Antibody Fv designs against a DUF1508 domain-containing protein

The target was a DUF1508 domain-containing protein from Comamonadaceae: MTQPIELLVVEPAPGSFVWRLLLTDDQGGNARVLRMAPDPADSYEEALASGQAALHSEIRRHAAPAS

The starting Fv, numbered sequentially along each chain, was: VH: EVQLQESGPSLVKPSQTLSLTCSVTGDSVSNRRVNWIRKFPGNKLEYMGYINSGGDTYYNPSLESRISITRDTSKNQYYLQLNSVTTEDTATYFCARYDYDDGMQYWGQGTTLTVSS VL: QAVVTQESALTTSPGETVTLTCRSSTGAITDDHLVNWVQEKPDHLFTGLIGGTSYRAPGVPARFSGSLIGDKAALTITGAQTEDEAIYFCALFVDGVHVFGGGTKLTVL

Modelled complex:
Amino acid sequence: MTQPIELLVVEPAPGSFVWRLLLTDDQGGNARVLRMAPDPADSYEEALASGQAALHSEIRRHAAPAS
Amino acid sequence: EVQLQESGPSLVKPSQTLSLTCSVTGDSVSNRRVNWIRKFPGNKLEYMGYINSGGDTYYNPSLESRISITRDTSKNQYYLQLNSVTTEDTATYFCARYDYDDGMQYWGQGTTLTVSS
Amino acid sequence: QAVVTQESALTTSPGETVTLTCRSSTGAITDDHLVNWVQEKPDHLFTGLIGGTSYRAPGVPARFSGSLIGDKAALTITGAQTEDEAIYFCALFVDGVHVFGGGTKLTVL
Repeated sequence: MTQPIELLVVEPAPGSFVWRLLLTDDQGGNARVLRMAPDPADSYEEALASGQAALHSEIRRHAAPAS
Repeated sequence: EVQLQESGPSLVKPSQTLSLTCSVTGDSVSNRRVNWIRKFPGNKLEYMGYINSGGDTYYNPSLESRISITRDTSKNQYYLQLNSVTTEDTATYFCARYDYDDGMQYWGQGTTLTVSS
Repeated sequence: QAVVTQESALTTSPGETVTLTCRSSTGAITDDHLVNWVQEKPDHLFTGLIGGTSYRAPGVPARFSGSLIGDKAALTITGAQTEDEAIYFCALFVDGVHVFGGGTKLTVL
């Protein structure tokens, strides 16, 4: 595990909630969008739950593979 | 696995009301938006609107005076009503949604409506 | 209301890299637009390829990738296949709803 992944939920339009997974660099600086919801959720809680599932999936994918 | 299937008449006369049903099967789907989209002859897509888990709707302004989207959550069915149709409403109608549980975007296979005298 | 513009047609060959673009009349496309790319094959077969700018849907071949390039969104097919011949639509989330582009007919010869 080399970089933290942060989950953020935003509301870009009223009643439309979108999760984002942000990848920060090793120095705690610039965040980049690693992944985001393709379609909005209807509540903060629904977006958060979906984003947590996506976060779990991305943590598994970022486990150190043999290289 | 979520599946969507549209159903309704294949032919409607001008000035009548179109009524279509989207049936959703698979995992629980009541907590997700269901979108209605139509494809015109000539390959243009138009987003018609959605209904969300709370029953709130959004309609494309071009359709707002004629469209109604409703649902029956006990049947996992979603309904599209389009009033006062004209030949310009001839299209293939789709329902679609994103399922957060498996990360898949699902489209029905579509149902083709012809509006003709 | 936003107008979403795509190339009407593009031609490529098997093995080549081709990039389809998507432009908004309202300005630069950003991650907030939740760019979606969908593929239509004959008999109204719609498949979601890319959502949220770059996320490839499960089961979509790795040769499909999504990105933002300048003010536009892009779908890149690296090593095109004959079965990639299809119509490709982008959709942008604007003011609470999705707005579709006019679609790009990709021919693979």

All complexes were modeled, and every outcome was a prediction drawn from them rather than a measurement.

1. Heavy Arg33Phe with light Thr53Met sent computed binding far below that of the starting design, which remained the reference. Heavy Arg33 had formed a salt bridge with target Asp42 and hydrogen bonds to target Ser16 and the Gly15 backbone, none of which phenylalanine can make. The mutant could not be placed reliably, but this seemed a likelier cause than losing light Thr53, which had only grazed target Met36.

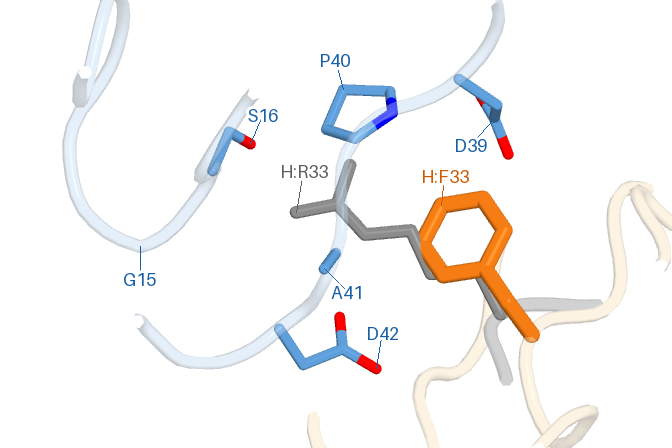
Heavy Arg33Phe overlaid on the reference pose near target Gly15, Ser16 and Asp42, with the old side chain gray, the new one orange and target residues blue. These views use one predicted model apiece and draw its polar contacts as dashes; the description keeps to bonds found in a majority of the models.

2. Heavy Ser53Arg with light Tyr55Asn left computed binding about level, and the reference stood. Light position 55 traded packing and a hydrogen bond with target Arg35 for a hydrogen bond to the target Met36 backbone, possibly an even exchange. Heavy Arg53 hardly reached the target.

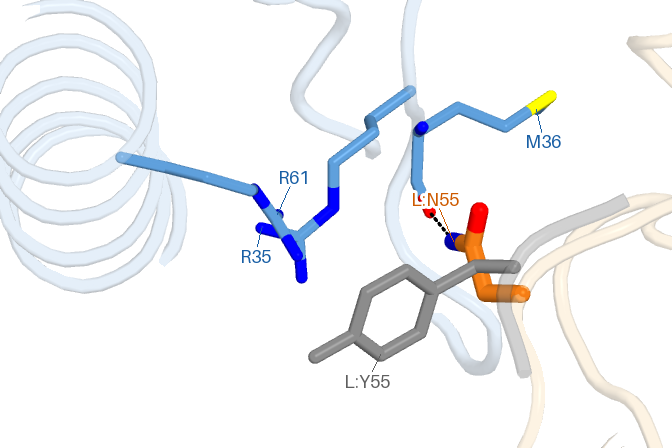
Light Tyr55Asn beside target Arg35 and Met36.

3. Heavy Tyr98Met with light Gly52Tyr was expected to be a much weaker binder and was dropped. Heavy Tyr98 had rested against target Pro38 and Asp39, while light Gly52 skimmed target Met36 to Pro38. No dependable pose emerged, so lost aromatic packing and crowding at the glycine were only possible explanations.

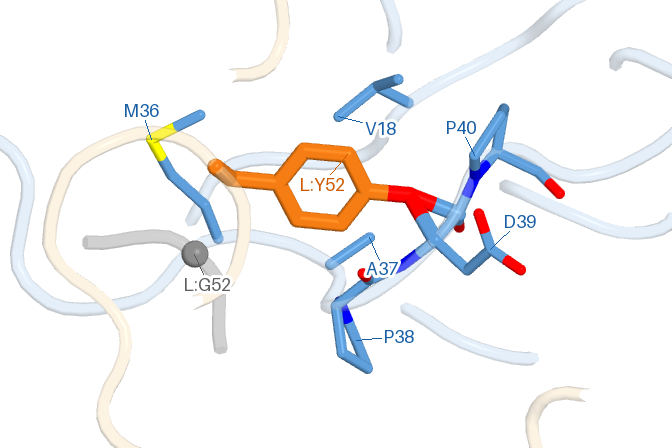
Light Gly52Tyr beside target Met36, Ala37 and Pro38.

4. With heavy Asn52Leu and light Gly51Asp/Gly52Leu/Asp95Gly, computed binding fell steeply, leaving the reference unchanged. Heavy Asn52 had packed against target Asp42, and both light glycines had bordered target Pro38. Larger residues may not have fitted, though the mutant's placement was too uncertain to tell.

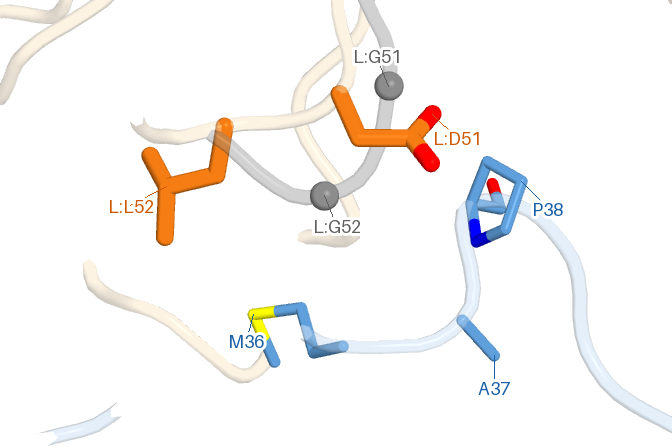
Light Gly51Asp/Gly52Leu overlaid on the reference pose near target Met36, Ala37 and Pro38.

5. Light Asp95Gly/His98Arg raised computed binding and became the reference. Where light His98 had hydrogen-bonded to target Asp39, the longer, positively charged arginine formed a salt bridge. It also bonded to the target Pro38 backbone, which light Asn36 released. Light position 95 stayed marginal, so the charge pair was the likelier contributor, although neither mutation was tested alone.

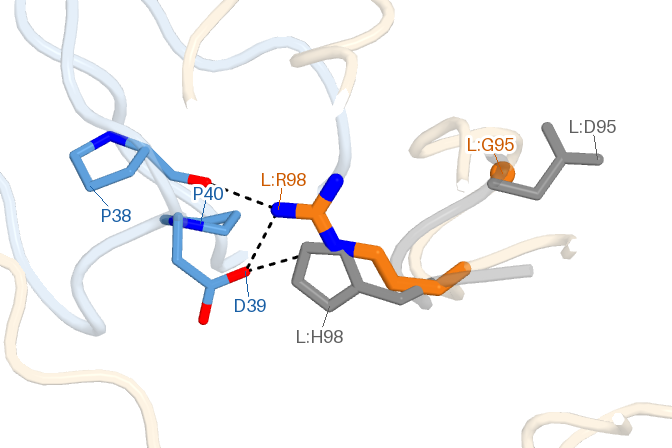
Light Asp95Gly/His98Arg with target Pro38, Asp39 and Pro40.

6. Heavy Tyr100Ala/Asp101Tyr with light Asp32Ala/Gly52Asp lowered computed binding sharply and was discarded. In the reference, heavy Tyr100 lay against target Pro38, Ala41 and Ser50, heavy Asp101 hydrogen-bonded to that serine, and light Asp32 paired with target Arg20. With all three replaced and no credible pose, no single cause could be identified.

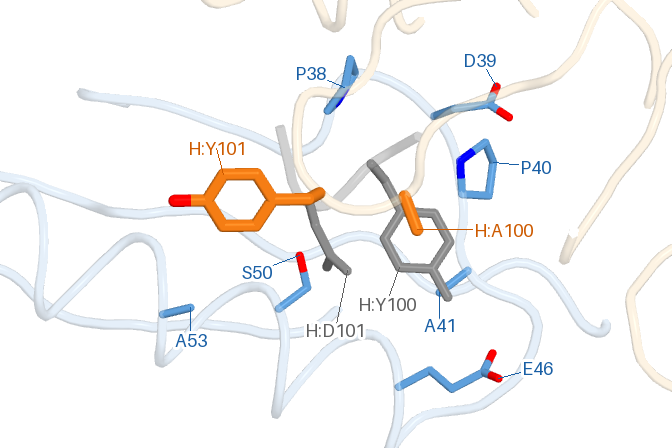
Heavy Tyr100Ala/Asp101Tyr overlaid on the reference pose near target Ala41, Glu46 and Ser50.

7. For heavy Tyr98Gln/Gly103Phe with light Gly51Arg/Gly96Ala, the prediction was a far weaker binder, and the reference held. The mutations removed a ring from beside target Asp39 and enlarged three glycines bordering target Pro38 or Ala13. Crowding was plausible, but there was no trustworthy complex to confirm it.

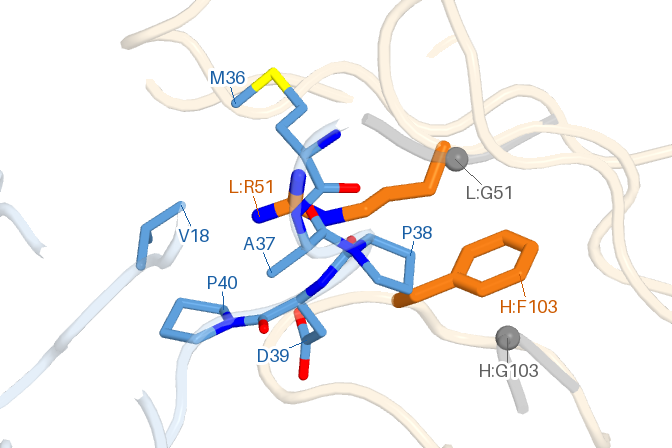
Light Gly51Arg and heavy Gly103Phe overlaid on the reference pose around target Pro38.

8. Heavy Arg33Tyr with light Asp31Thr drove computed binding far down and was not kept. As in mutant 1, an aromatic ring replaced the charge facing target Asp42, and the pose became unreliable. That suggested a need for the arginine, although light Asp31 had also contacted target Val33 and Met36.

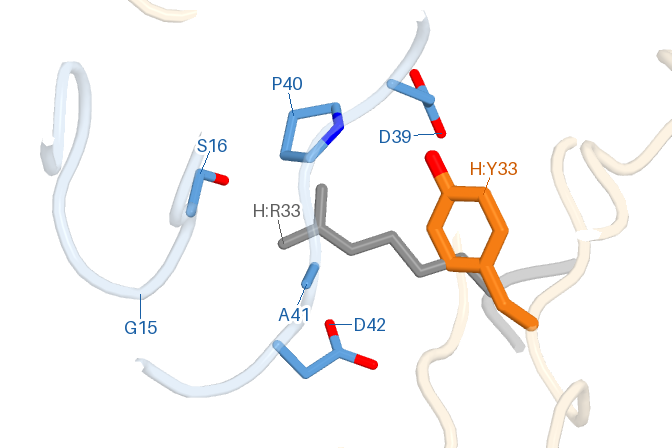
Heavy Arg33Tyr overlaid on the reference pose near target Gly15, Ser16 and Asp42.

9. Heavy Ser53Pro with light Gly51Asp was expected to be a weaker binder and was set aside. Light Asp51 pressed against target Pro38, and the pose shifted. Heavy Arg33 lost its bonds to target Ser16 and Asp42 and paired with target Glu46 instead. New hydrogen bonds from heavy Tyr50 and Tyr98 apparently did not compensate.

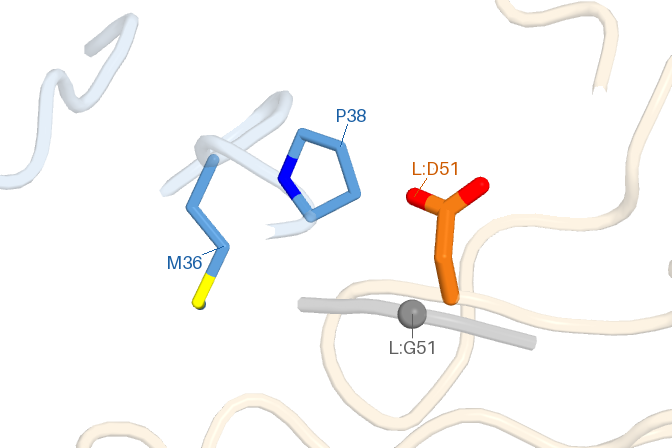
Light Gly51Asp beside target Met36 and Pro38.

10. Light Asp32Val/Phe93Pro brought a large drop in computed binding, so the reference stayed. Light Val32 touched target Pro12 but gave up the salt bridge to target Arg20. Light Phe93 had covered target Pro12, Ala13, Ser16 and Pro40, whereas proline reached only Pro40. Heavy Arg33 again switched from target Asp42 to Glu46. Any of these changes could have contributed.

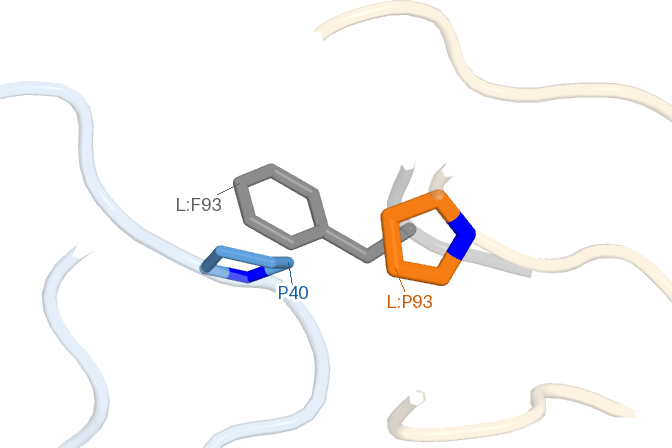
Light Phe93Pro beside target Pro40, with the old binder overlaid on the new pose.

11. Light Tyr55Glu/Phe93Trp was expected to be a stronger binder and took over as the reference. Light Glu55 replaced a hydrogen bond to target Arg35 with a salt bridge, and light Gly52 gained a backbone-to-backbone hydrogen bond with target Pro38. Heavy Ser53 and Tyr58 added hydrogen bonds too. These gains presumably outweighed the narrower packing of light Trp93, which met only target Pro40.

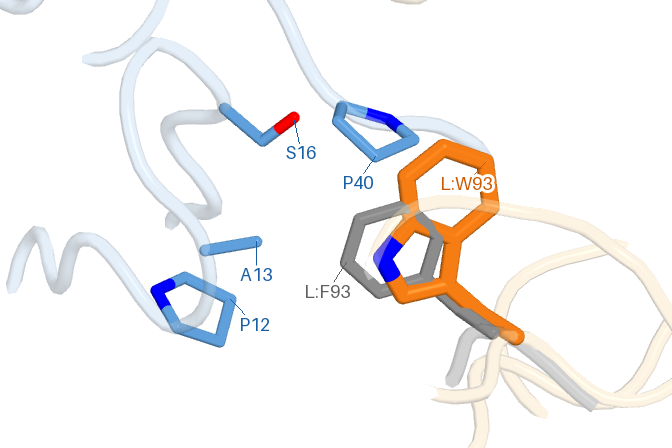
Light Phe93Trp with target Pro12, Ala13, Ser16 and Pro40.

12. With heavy Ser53Lys/Tyr100Arg and light Gly52Tyr/Glu55Gln, computed binding went down greatly, and nothing was carried forward. Neutral glutamine could not keep the salt bridge to target Arg35, and the heavy Tyr100 ring and light Gly52 were both gone. The pose was unresolved, leaving their separate effects unknown.

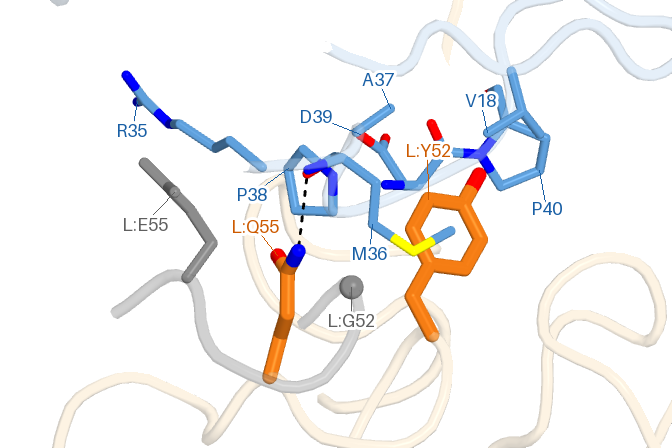
Light Gly52Tyr/Glu55Gln near target Arg35, Met36 and Pro38.

13. Light Glu55Asn/Arg98His gave a much weaker predicted binder, and the reference was retained. The salt bridges to target Arg35 and Asp39 gave way to packing and hydrogen bonds, and light Gly52 lost its backbone bond. Both mutated positions still touched the target, suggesting that charge mattered at one or both.

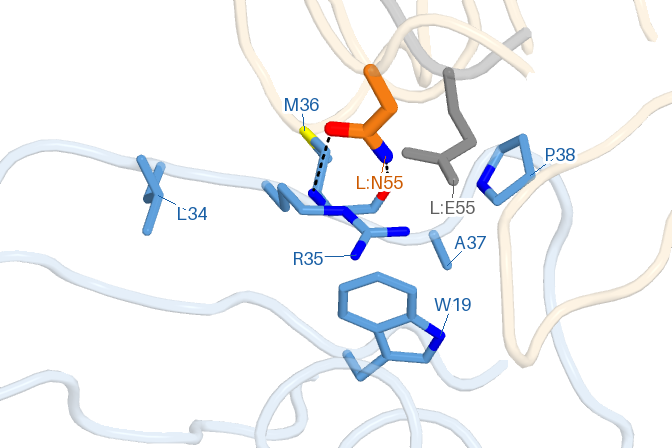
Light Glu55Asn beside target Arg35, Met36 and Pro38.

14. With heavy Ser53Arg/Tyr98Trp and light Leu34Val/Trp93Phe, computed binding went up, making this the reference. Heavy Arg53 formed a salt bridge with target Glu46, absent in mutant 2, so its value probably depended on its surroundings. Light Phe93 recovered its broad packing, and heavy Trp98 kept a ring against target Asp39. Light Val34 exchanged target Val18 and Pro40 for Asp39. No mutation could be credited individually.

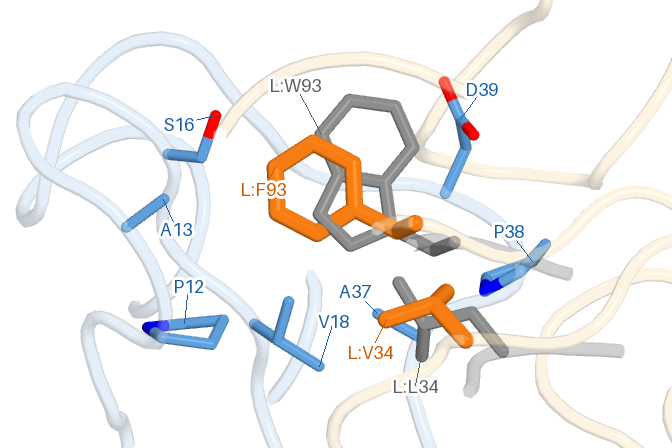
Light Leu34Val/Trp93Phe with target Pro12, Ala13, Ser16, Val18 and Asp39.

15. Heavy Gly54Leu/Tyr58Gly/Trp98Tyr with light Arg98His cut computed binding severely and was not adopted. As in mutant 13, histidine reduced the salt bridge with target Asp39 to a hydrogen bond, making it a likely cause. Heavy positions 54 and 58 had little direct contact, but heavy Arg33 and Tyr50 also lost interactions.

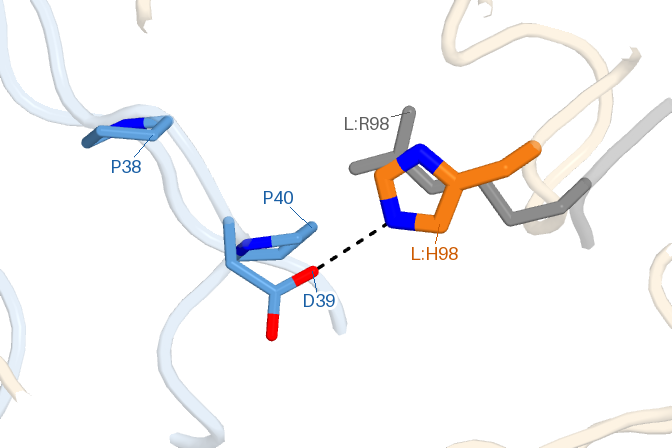
Light Arg98His beside target Pro38, Asp39 and Pro40.

The best design was mutant 14, carrying heavy Ser53Arg/Tyr98Trp and light Leu34Val/Tyr55Glu/Asp95Gly/His98Arg. It was expected to be a far stronger binder than the start, with moderate confidence in its modeled interface. Its sequence was: VH: EVQLQESGPSLVKPSQTLSLTCSVTGDSVSNRRVNWIRKFPGNKLEYMGYINRGGDTYYNPSLESRISITRDTSKNQYYLQLNSVTTEDTATYFCARWDYDDGMQYWGQGTTLTVSS VL: QAVVTQESALTTSPGETVTLTCRSSTGAITDDHVVNWVQEKPDHLFTGLIGGTSERAPGVPARFSGSLIGDKAALTITGAQTEDEAIYFCALFVGGVRVFGGGTKLTVL

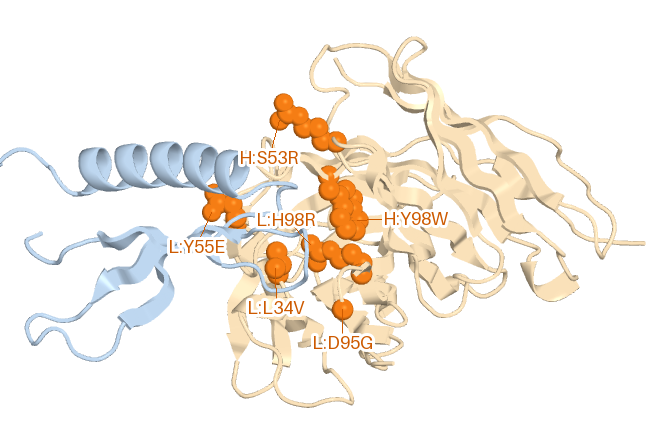
The final complex, with the target pale blue, the binder pale orange and side chains that differ from the start as orange spheres.

Because mutations always came in groups, preferences at single positions remained inferences. The predictions favored complementary charges around the target's Pro38 to Asp42 loop: light Arg98 for target Asp39, heavy Arg33 for target Asp42, light Glu55 for target Arg35, light Asp32 for target Arg20 and, less certainly, heavy Arg53 for target Glu46. They also favored aromatic side chains against that loop at heavy 98, heavy 100 and light 93, where phenylalanine packed most broadly. They disfavored mutants that removed those rings, neutralized the charge pairs or enlarged the glycines beside target Pro38, above all light Gly52, whose every replacement came with the loss of a reliable pose.